# Mutating a nanobody at its interface with HypD

An arginine on a strand of HypD, a hydrogenase maturation factor from *Rhodobacter capsulatus*, meets the starting nanobody in three ways: it lies against two aromatic rings, forms a backbone hydrogen bond and sits close to a positively charged lysine. All structures and binding effects described here are computed predictions rather than laboratory measurements.

Target sequence: MKFASEFRDPALAKGLLAEIARLADQIGATAEKPVHIMEICGGHTHSIFRYGLDKLIHPGIEFIHGPGCPVCVLPRARVDECIEIAGRPEVIFCTFGDAMRVPGSKLSLMQAKAAGADIRMVYSPLDALELARRNPGREVVFFGLGFETTTPSTALAIQQAAREGLANFSVFCNHITVPEPIRALLDDPYMRLDGFIGPGHVSMVIGIHPYDFIAEDYGKPLVVAGFEPTDLLQSVLMVLRQISQGRAAIENQYARVVPEHGNRVSLAAIADVYERRPSFEWRGLGEIDASGLRIRAAYRAHDAEEKFGVGYAGQRAAVEEAEGCACGAVMTGRMKPVACAQFGKGCTPEMPLGALMVSSEGACAAYWQYGGARAAE

Starting nanobody: QVQLQESGGGLVQPGGSLRLSCAASGFKFSDYGMSWVRQAPGEGREWVSVISYRGSKTYYADSVKGRFTIARDNVKNTLYLLMDSLKSDDTAVYYCAKDFYSTWEGPFDYWGQGTQVTVSS

This is the structural model for those sequences.
């Protein structure tokens, strides 16, 4: 029980584990017929494996790792479009560091940088904005990657560039939304999900009500959870209580941080700058309606897709996943990472075939780092 | 292209009734919460009512609770506001608004042009 001693309150954790086990037995959950709980956020995936919660919890509870990692769902075609933009001699291309290793069809951004493209790692969209101020003869492009936790800061940078008249700043917008891929997963006829651990940080922005359809249309409970081990254990317990009672509702375990209706300021910035795309490609999941954001016409001068005629403003080539990569199956809960034939062989953190091996929040990367004793299963 | 078109406003005496409609197109209407928002002359916008995407949950500002009823028809892609027991304080332009994330409190990413309601004796 090494991981139990690392808990902030070991007695509370033991009590939660015991009650989870009692409810799992009452439901009739077994290793052969488990209750499947998807954790949507990569931060929850990381915490589960770091603290060994999957080993400590009742064997009738199976965690399924969801699509809540923006690097993990970044299509090869979008990486190729980034490289096309970055290859222009006038462009300084700015990206978060974790996106640089995501495989494109031929190169990653890191490999394109090594080949001479002016690609810079930044820590916020404000760093890119400052580069545009300091380099008026260059076109500074920020790669807008992420869910609702990052979408507001990119929106604020676009708004500021517009206020300043800063014509050489633009965003290649790959911002995406959390609720829509969950709907797509629940519409899958092979769906194996009984309940959800909802994202903590995304929900600070959008609140809890965007998830209402999960309970109302699909009859599945969702609990918005914090990231501490006891937050996760309490949230699993809350999901199991709903299942045992034959009910489905959206509950907020993380109410100390997550407001019911979200963050008004952040949401206002999103609504001012973006609109929903009709459809958007997700690596491993295909096209999902209304799941991507694009920059509104009022901010068109700061839209890199429009400025350079690429992506959805240009011709898009179909780009297939690497041979032998099972990212789609892992992301939809049909396969564990260790069951992938390439895991630990052709796909490693040093040489990733798929996006799930790139980010520490990706399911394959988490299994690689923390899942040694479980690799044989 | 998203469009919201309000209709059904007009002049009515105190105590009267009106039924507002909002025809929606250019998005999947049944996926989003919808609201009515009003703006009286010289005033800021005031949220009036919200309805969940299925129509199963409704919420009203205290100023209209018990007098107004919000409804939706997801087959016709139409939002409604049935206003009863109208008062002079209800005089405003009434807007239909689409909830961007269905948070129940906005923000609203699209608005109609509005329909005038005038309550006068």
């Amino acid at each position: 029980m090494k991981f139990a001693s690392e808990f902030r309150d070991p007695a509370l954790a033991k009590g939660l584990l015991a009650e989870i086990a009692r409810l799992a037995d009452q439901i009739g959950a077994t290793a052969e017929k488990p209750v499947h709980i998807m954790e949507i956020c990569g931060g929850h995936t990381h915490s589960i494996f770091r603290y060994g919660l999957d080993k400590l919890i009742h064997p009738g509870i199976e965690f399924i790792h969801g699509p809540g990692c923006p690097v993990c769902v970044l299509p090869r075609a979008r990486v190729d479009e980034c490289i096309e933009i970055a290859g222009r001699p006038e462009v300084i291309f700015c990206t978060f560091g974790d996106a640089m290793r995501v495989p494109g069809s031929k190169l990653s951004l890191m490999q394109a940088k090594a080949a001479g493209a002016d690609i810079r790692m930044v820590y916020s969209p404000l760093d890119a904005l400052e580069l545009a101020r300091r380099n008026p003869g260059r076109e500074v492009v920020f790669f807008g990657l992420g869910f609702e936790t990052t979408t507001p800061s990119t929106a604020l940078a676009i708004q500021q560039a517009a206020r300043e008249g800063l014509a050489n700043f633009s965003v290649f917008c790959n911002h995406i939304t959390v609720p829509e891929p969950i709907r797509a997963l629940l519409d899958d006829p092979y769906m194996r999900l009984d309940g959800f651990i909802g994202p903590g940080h995304v929900s600070m922005v959008i609140g809890i009500h965007p998830y209402d359809f999960i309970a109302e249309d699909y009859g599945k409970p969702l609990v918005v959870a914090g990231f501490e081990p006891t937050d996760l254990l309490q949230s699993v317990l809350m999901v199991l209580r709903q299942i045992s009672q034959g009910r489905a509702a959206i509950e907020n375990q993380y109410a100390r941080v997550v407001p019911e209706h979200g963050n008004r300021v952040s949401l206002a910035a999103i609504a001012d700058v973006y609109e929903r795309r009709p459809s958007f490609e997700w690596r491993g999941l295909g096209e999902i309606d209304a799941s991507g954001l694009r920059i509104r016409a009022a901010y068109r001068a700061h839209d890199a897709e429009e400025k350079f005629g690429v992506g959805y403003a240009g011709q898009r080539a179909a780009v297939e996943e690497a041979e032998g990569c099972a990212c789609g199956a892992v992301m939809t809960g049909r396969m564990k990472p260790v069951a992938c034939a390439q895991f630990g062989k052709g796909c490693t953190p040093e040489m990733p075939l798929g996006a799930l091996m790139v980010s520490s929040e990706g399911a394959c990367a988490a299994y690689w780092q923390y899942g040694g004793a479980r690799a044989a299963e | 292209q998203v469009q919201l078109q309000e209709s059904g406003g007009g002049l009515v005496q105190p105590g009267g009734s009106l039924r507002l409609s909002c025809a929606a197109s250019g998005f999947k209407f049944s996926d989003y919460g919808m609201s009515w928002v009003r703006q009286a002359p010289g005033e800021g916008r005031e949220w009036v009512s919200v309805i969940s995407y299925r129509g199963s949950k409704t919420y009203y500002a205290d100023s209209v609770k018990g007098r107004f009823t919000i409804a939706r028809d997801n087959v016709k892609n139409t939002l409604y506001l049935l206003m009863d027991s109208l008062k002079s304080d209800d005089t405003a332009v009434y807007y239909c608004a689409k909830d961007f994330y269905s948070t129940w409190e906005g923000p609203f990413d699209y608005w109609g042009q509005g329909t005038q309601v005038t309550v006068s004796s």

Numbering is sequential along each chain rather than by an antibody scheme, and residues named here belong to the binder up to 121 and to HypD above it. The arginine is R276, and its partners are Y32, F100 and K98. Elsewhere, CDR2 faces the acidic D212, E216 and D217, while CDR3 reaches H209, H261 and the helix bearing L267 and A271. Each candidate derives from the best design so far, the incumbent.

## V50→S and G106→N

V50 in CDR2 has no lasting target contact, and G106 in CDR3 grazes L267. Owing to V50→S and G106→N, the modelled complex strengthens slightly, and this candidate becomes the incumbent. S50 also stays off the target, while N106 brushes R264 and L267. The benefit may be indirect, since K57 gains a salt bridge with D212.

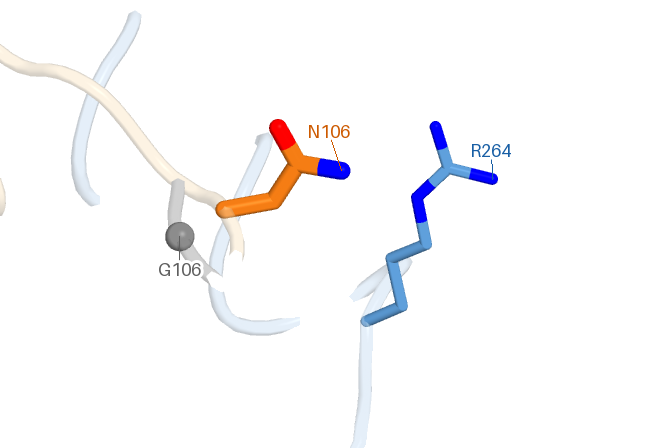
G106→N beside target R264, with the old side chain in gray, the new in orange and the target in blue. In every panel, a dashed line is a polar contact in that particular model; the text goes by what most predictions agree on, which may be fewer bonds.

## E105→L and N106→G

In the incumbent, E105 has no steady partner and N106 only skims the target. For the E105→L, N106→G variant, predicted binding persists essentially unchanged, so the incumbent stays. L105 rests against H261, and both new residues form backbone hydrogen bonds with R264. Losing the salt bridge from D31 to R183 may offset these gains.

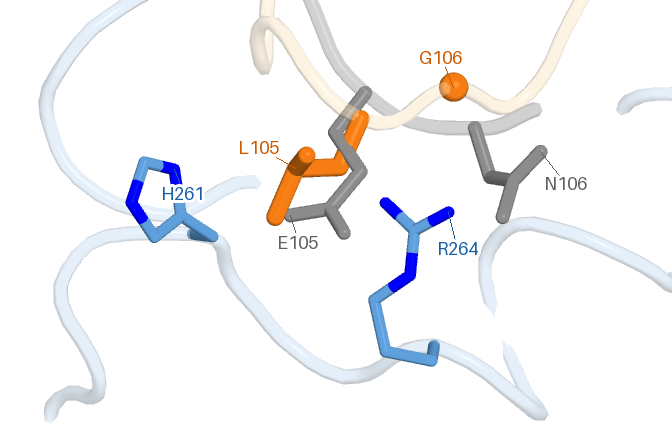
E105→L and N106→G with target H261 and R264.

## K98→R, D99→E and N106→G

At the base of CDR3, K98 lies near the like-charged R276, and D99 has no stable contact. Combining K98→R and D99→E with N106→G leaves the nanobody a roughly equal binder by prediction, and none is kept. Neither R98 nor E99 engages HypD, which suggests that removing the close approach of positive charges is worth little here.

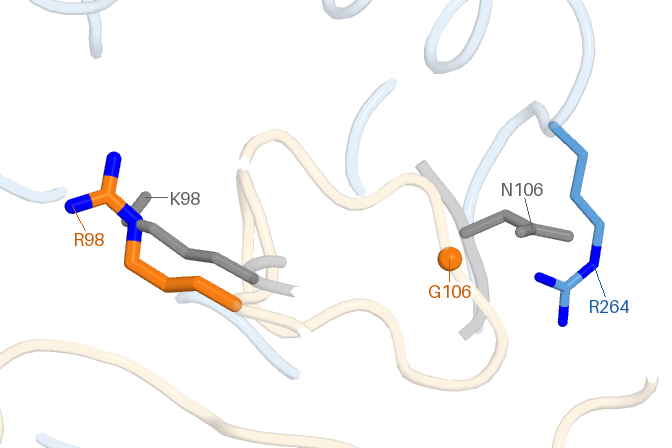
N106→G and K98→R with target R264.

## W104→H and P107→Y

Within CDR3, W104 currently lacks a steady contact, whereas P107 nestles against L267, A268 and A271. What W104→H and P107→Y produce is weaker predicted binding, and both are discarded. H104 merely brushes H209 and H261, and Y107 retains only L267. A poorer fit to the helix is plausible, although the two effects cannot be separated.

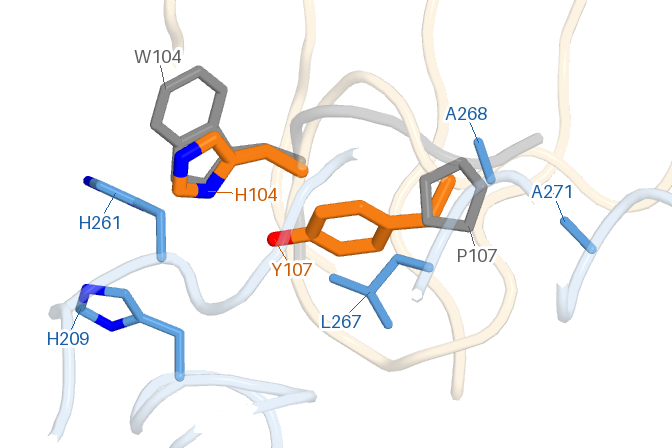
W104→H and P107→Y with target H209, H261, L267, A268 and A271.

## N106→G and P107→L

This candidate replaces the lightly engaged N106 with glycine and the helix-facing P107 with leucine. Owing to these mutations, the computed complex weakens, and the incumbent stands. L107 keeps L267 and A271 but misses A268. Because N106→G also occurs in neutral candidates, suspicion falls on the loss of proline, whose ring may hold the loop in shape.

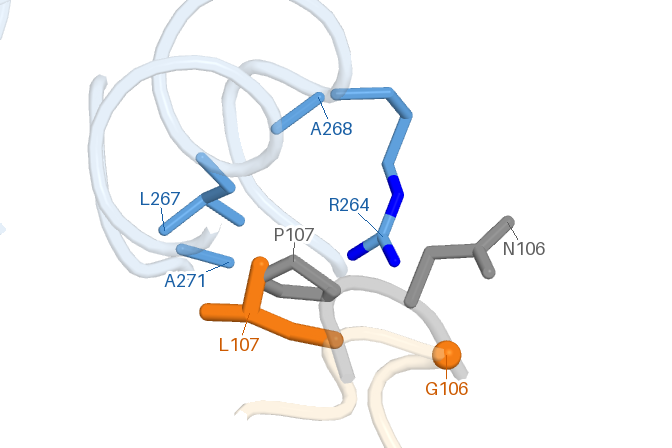
N106→G and P107→L with target R264, L267, A268 and A271.

## W104→K and N106→G

Neither W104 nor N106 holds the target firmly in the incumbent. For the W104→K, N106→G variant, binding is expected to remain much the same, and the pair is set aside. K104 lies against H261, while G106 has no stable contact. Lysine's long aliphatic stem may be an adequate substitute for a loosely engaged ring.

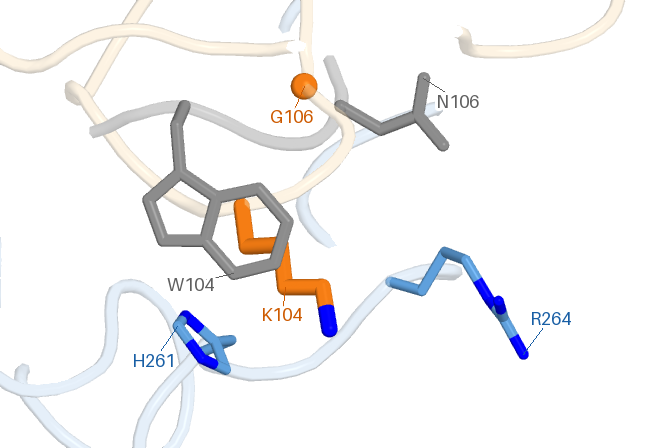
W104→K and N106→G with target H261 and R264.

## S102→N and N106→G

S102 in CDR3 lightly touches H209 and P210, as N106 does R264 and L267. Pairing S102→N with N106→G leaves the nanobody a slightly stronger predicted binder, and both are carried forward. The new residues remain peripheral, but T103 recovers a backbone hydrogen bond to H261 and W104 settles against H209. The loop may therefore sit better as a whole.

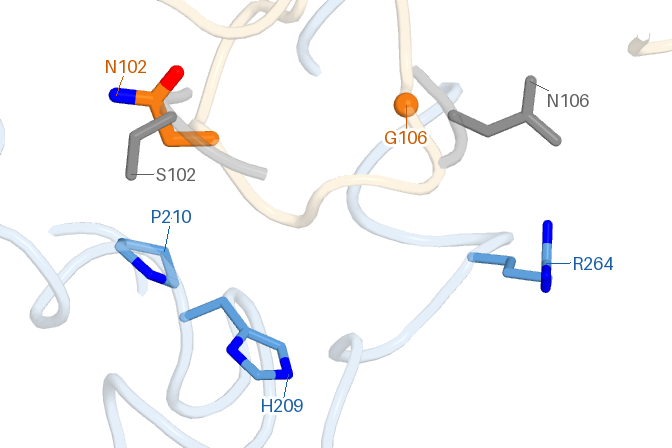
S102→N and N106→G with target H209, P210 and R264.

## N102→D

The newly installed N102 grazes H209 and P210. What N102→D produces, where HypD is concerned, is weaker computed binding, so asparagine stays. D102 places a negative charge near D212, and T103 loses its bond to H261. Since aspartate and asparagine are almost the same size, repulsion is the likely cause.

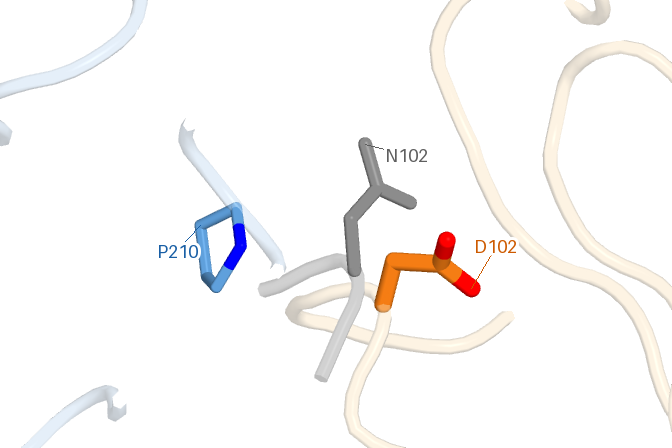
N102→D beside target P210.

## N102→A

Alanine removes the amide from the same position beside H209 and P210. With N102→A, the modelled complex stays about as stable as before, and the incumbent is retained. A102 makes no lasting contact. The amide thus seems dispensable, which supports charge as the explanation for the aspartate result.

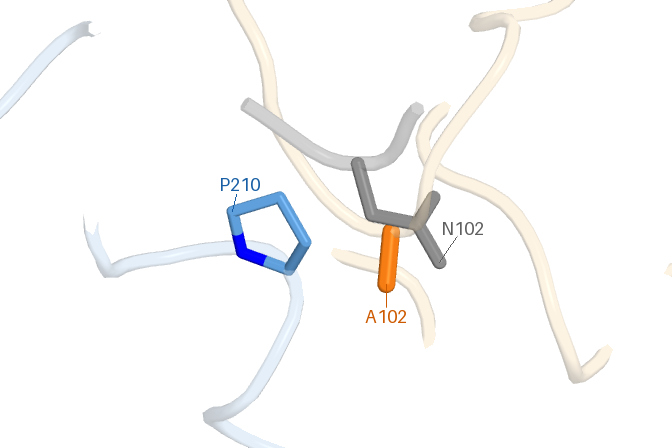
N102→A beside target P210.

## P107→Y and Y110→H

P107 now rests on L267 and A271, and Y110, at the end of CDR3, hydrogen-bonds to E275. For the P107→Y, Y110→H variant, predicted binding hardly changes, and neither mutation is adopted. Y107 contacts L267 and A268, while H110 lies against E275 without the hydrogen bond. Proline is therefore replaceable in some settings, perhaps helped here by T103 reaching L267.

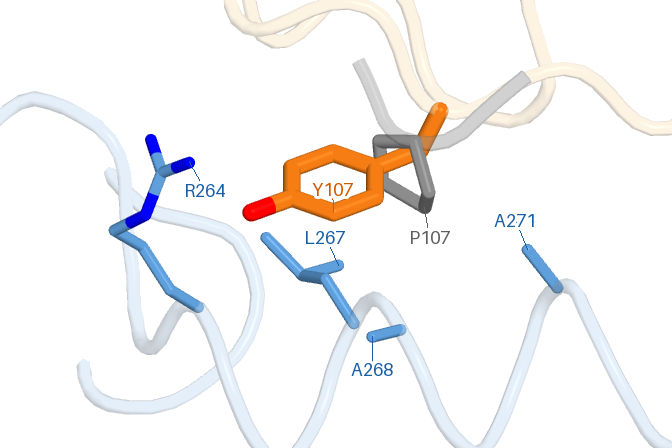
P107→Y with target R264, L267, A268 and A271.

## N102→S and W104→R

N102 is still peripheral, but W104 in this incumbent lies against H209 and D212 and hydrogen-bonds to the latter. Together, N102→S and W104→R leave the nanobody a weaker predicted binder, and they are dropped. S102 skims H209, R104 finds no steady partner, and both T103 and E105 lose their hold on H261. As position 102 tolerates small neutral residues, replacing an engaged tryptophan is the likelier cause.

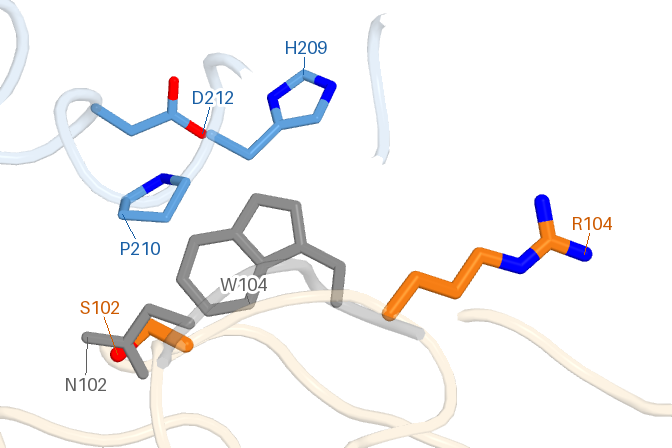
N102→S and W104→R with target H209, P210 and D212.

## N102→S and T103→P

Next to the loosely placed N102, T103 makes a backbone hydrogen bond to H261. What N102→S and T103→P produce is essentially unaltered binding in the model, so the incumbent continues. P103 only grazes H261, but S102 fits more closely against H209 and P210, and Y53 gains contacts with D212 and E216. These shifts may cancel out.

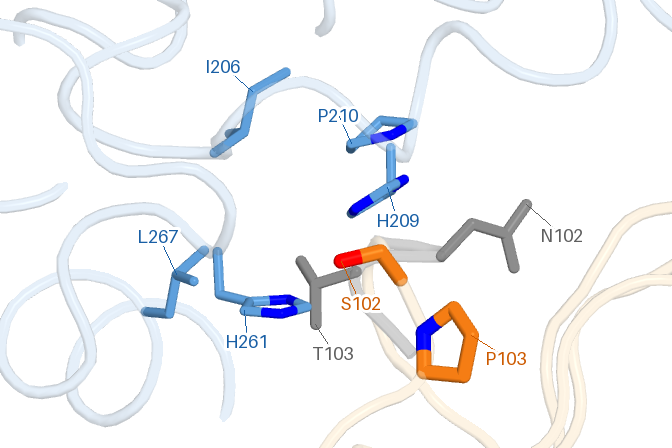
N102→S and T103→P with target I206, H209, P210, H261 and L267.

## N102→S and E105→Y

N102 brushes H209 and P210, while E105 now hydrogen-bonds to H261 and forms a salt bridge with R264. Owing to N102→S and E105→Y, the predicted complex strengthens, and this candidate becomes the incumbent. Y105 lies against both H209 and H261, and Y101 regains P179 and P210. An aromatic ring plausibly suits the two histidines, although this pair does not isolate its effect.

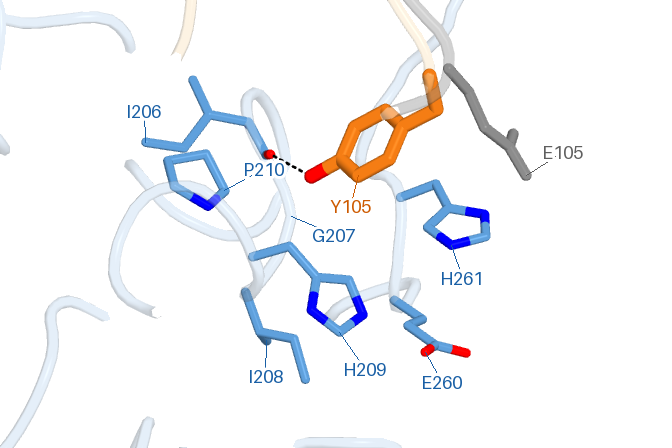
E105→Y among target residues including H209, P210, E260 and H261.

## Q5→V, G10→R and Y105→E

The framework residues Q5 and G10 make no steady target contact, whereas Y105 spans the two histidines. For the Q5→V, G10→R, Y105→E variant, computed binding deteriorates, and tyrosine is kept. V5 and R10 stay off the target, while E105 touches both histidines and adds hydrogen bonds to H261 and R264. The contacts alone do not explain the decline.

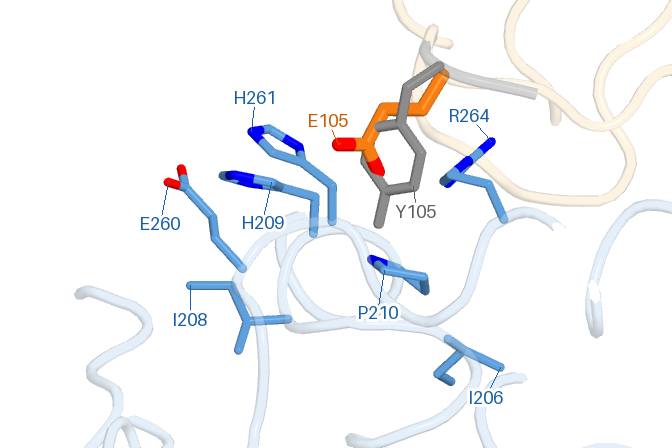
Y105→E among target residues including H209, H261 and R264.

## S35→H and Y105→E

S35 in CDR1 has no stable partner on HypD, and Y105 again starts against H209 and H261. By prediction, S35→H with Y105→E probably leaves the nanobody a weaker binder, and the incumbent holds. H35 does not engage the target, while E105 meets both histidines and hydrogen-bonds to H261. Both glutamate reversions point toward a preference for tyrosine, though each carries other mutations.

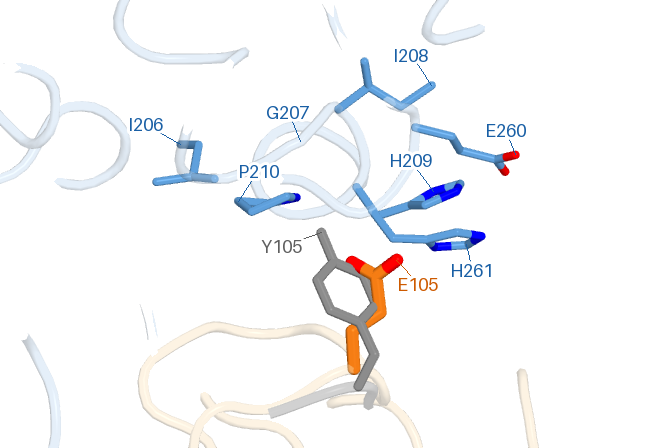
Y105→E among target residues including I206, H209 and H261.

## V50→S and E105→Y in the final design

The best design overall is the incumbent established by N102→S and E105→Y. Positions 102 and 106 have returned to their original residues, so it differs from the start only by V50→S and E105→Y. It is predicted to bind far better than the starting nanobody, and its interface is modelled with confidence.

Final sequence: QVQLQESGGGLVQPGGSLRLSCAASGFKFSDYGMSWVRQAPGEGREWVSSISYRGSKTYYADSVKGRFTIARDNVKNTLYLLMDSLKSDDTAVYYCAKDFYSTWYGPFDYWGQGTQVTVSS

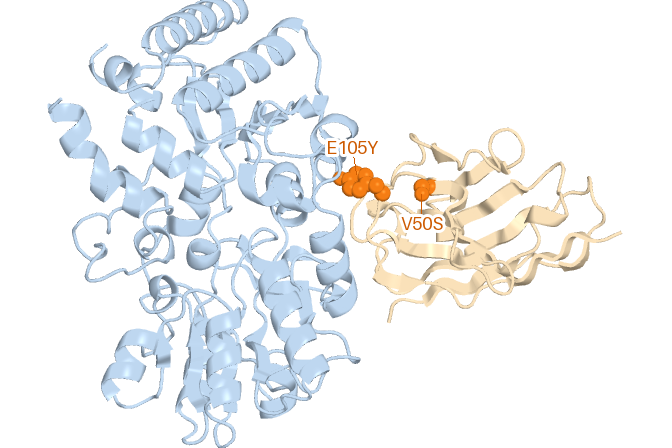
The final complex, with HypD in pale blue, the nanobody in pale orange and the side chains from V50→S and E105→Y as orange spheres.

## What HypD wants from a binder

The predictions favor an aromatic CDR3 alongside a basic, hydrogen-bonding CDR2. F100 lies against I270, A271, R276 and L293, while Y101 hydrogen-bonds to E148 and contacts P179, I206 and P210. Y53, R54 and K57 complement the acidic helix at D212, E216 and D217. These binder positions are never mutated, so their importance is inferred from contacts alone.

Among the varied positions, the models favor tyrosine at 105 against the target's histidine pair, and a small uncharged residue at 102. Tryptophan at 104 and proline at 107 are the safer choices, although each tolerates a replacement in one setting. Serine at 50 accompanies the gains without a demonstrated role of its own. The clearest thing to avoid is a negative charge at 102, next to the target's D212.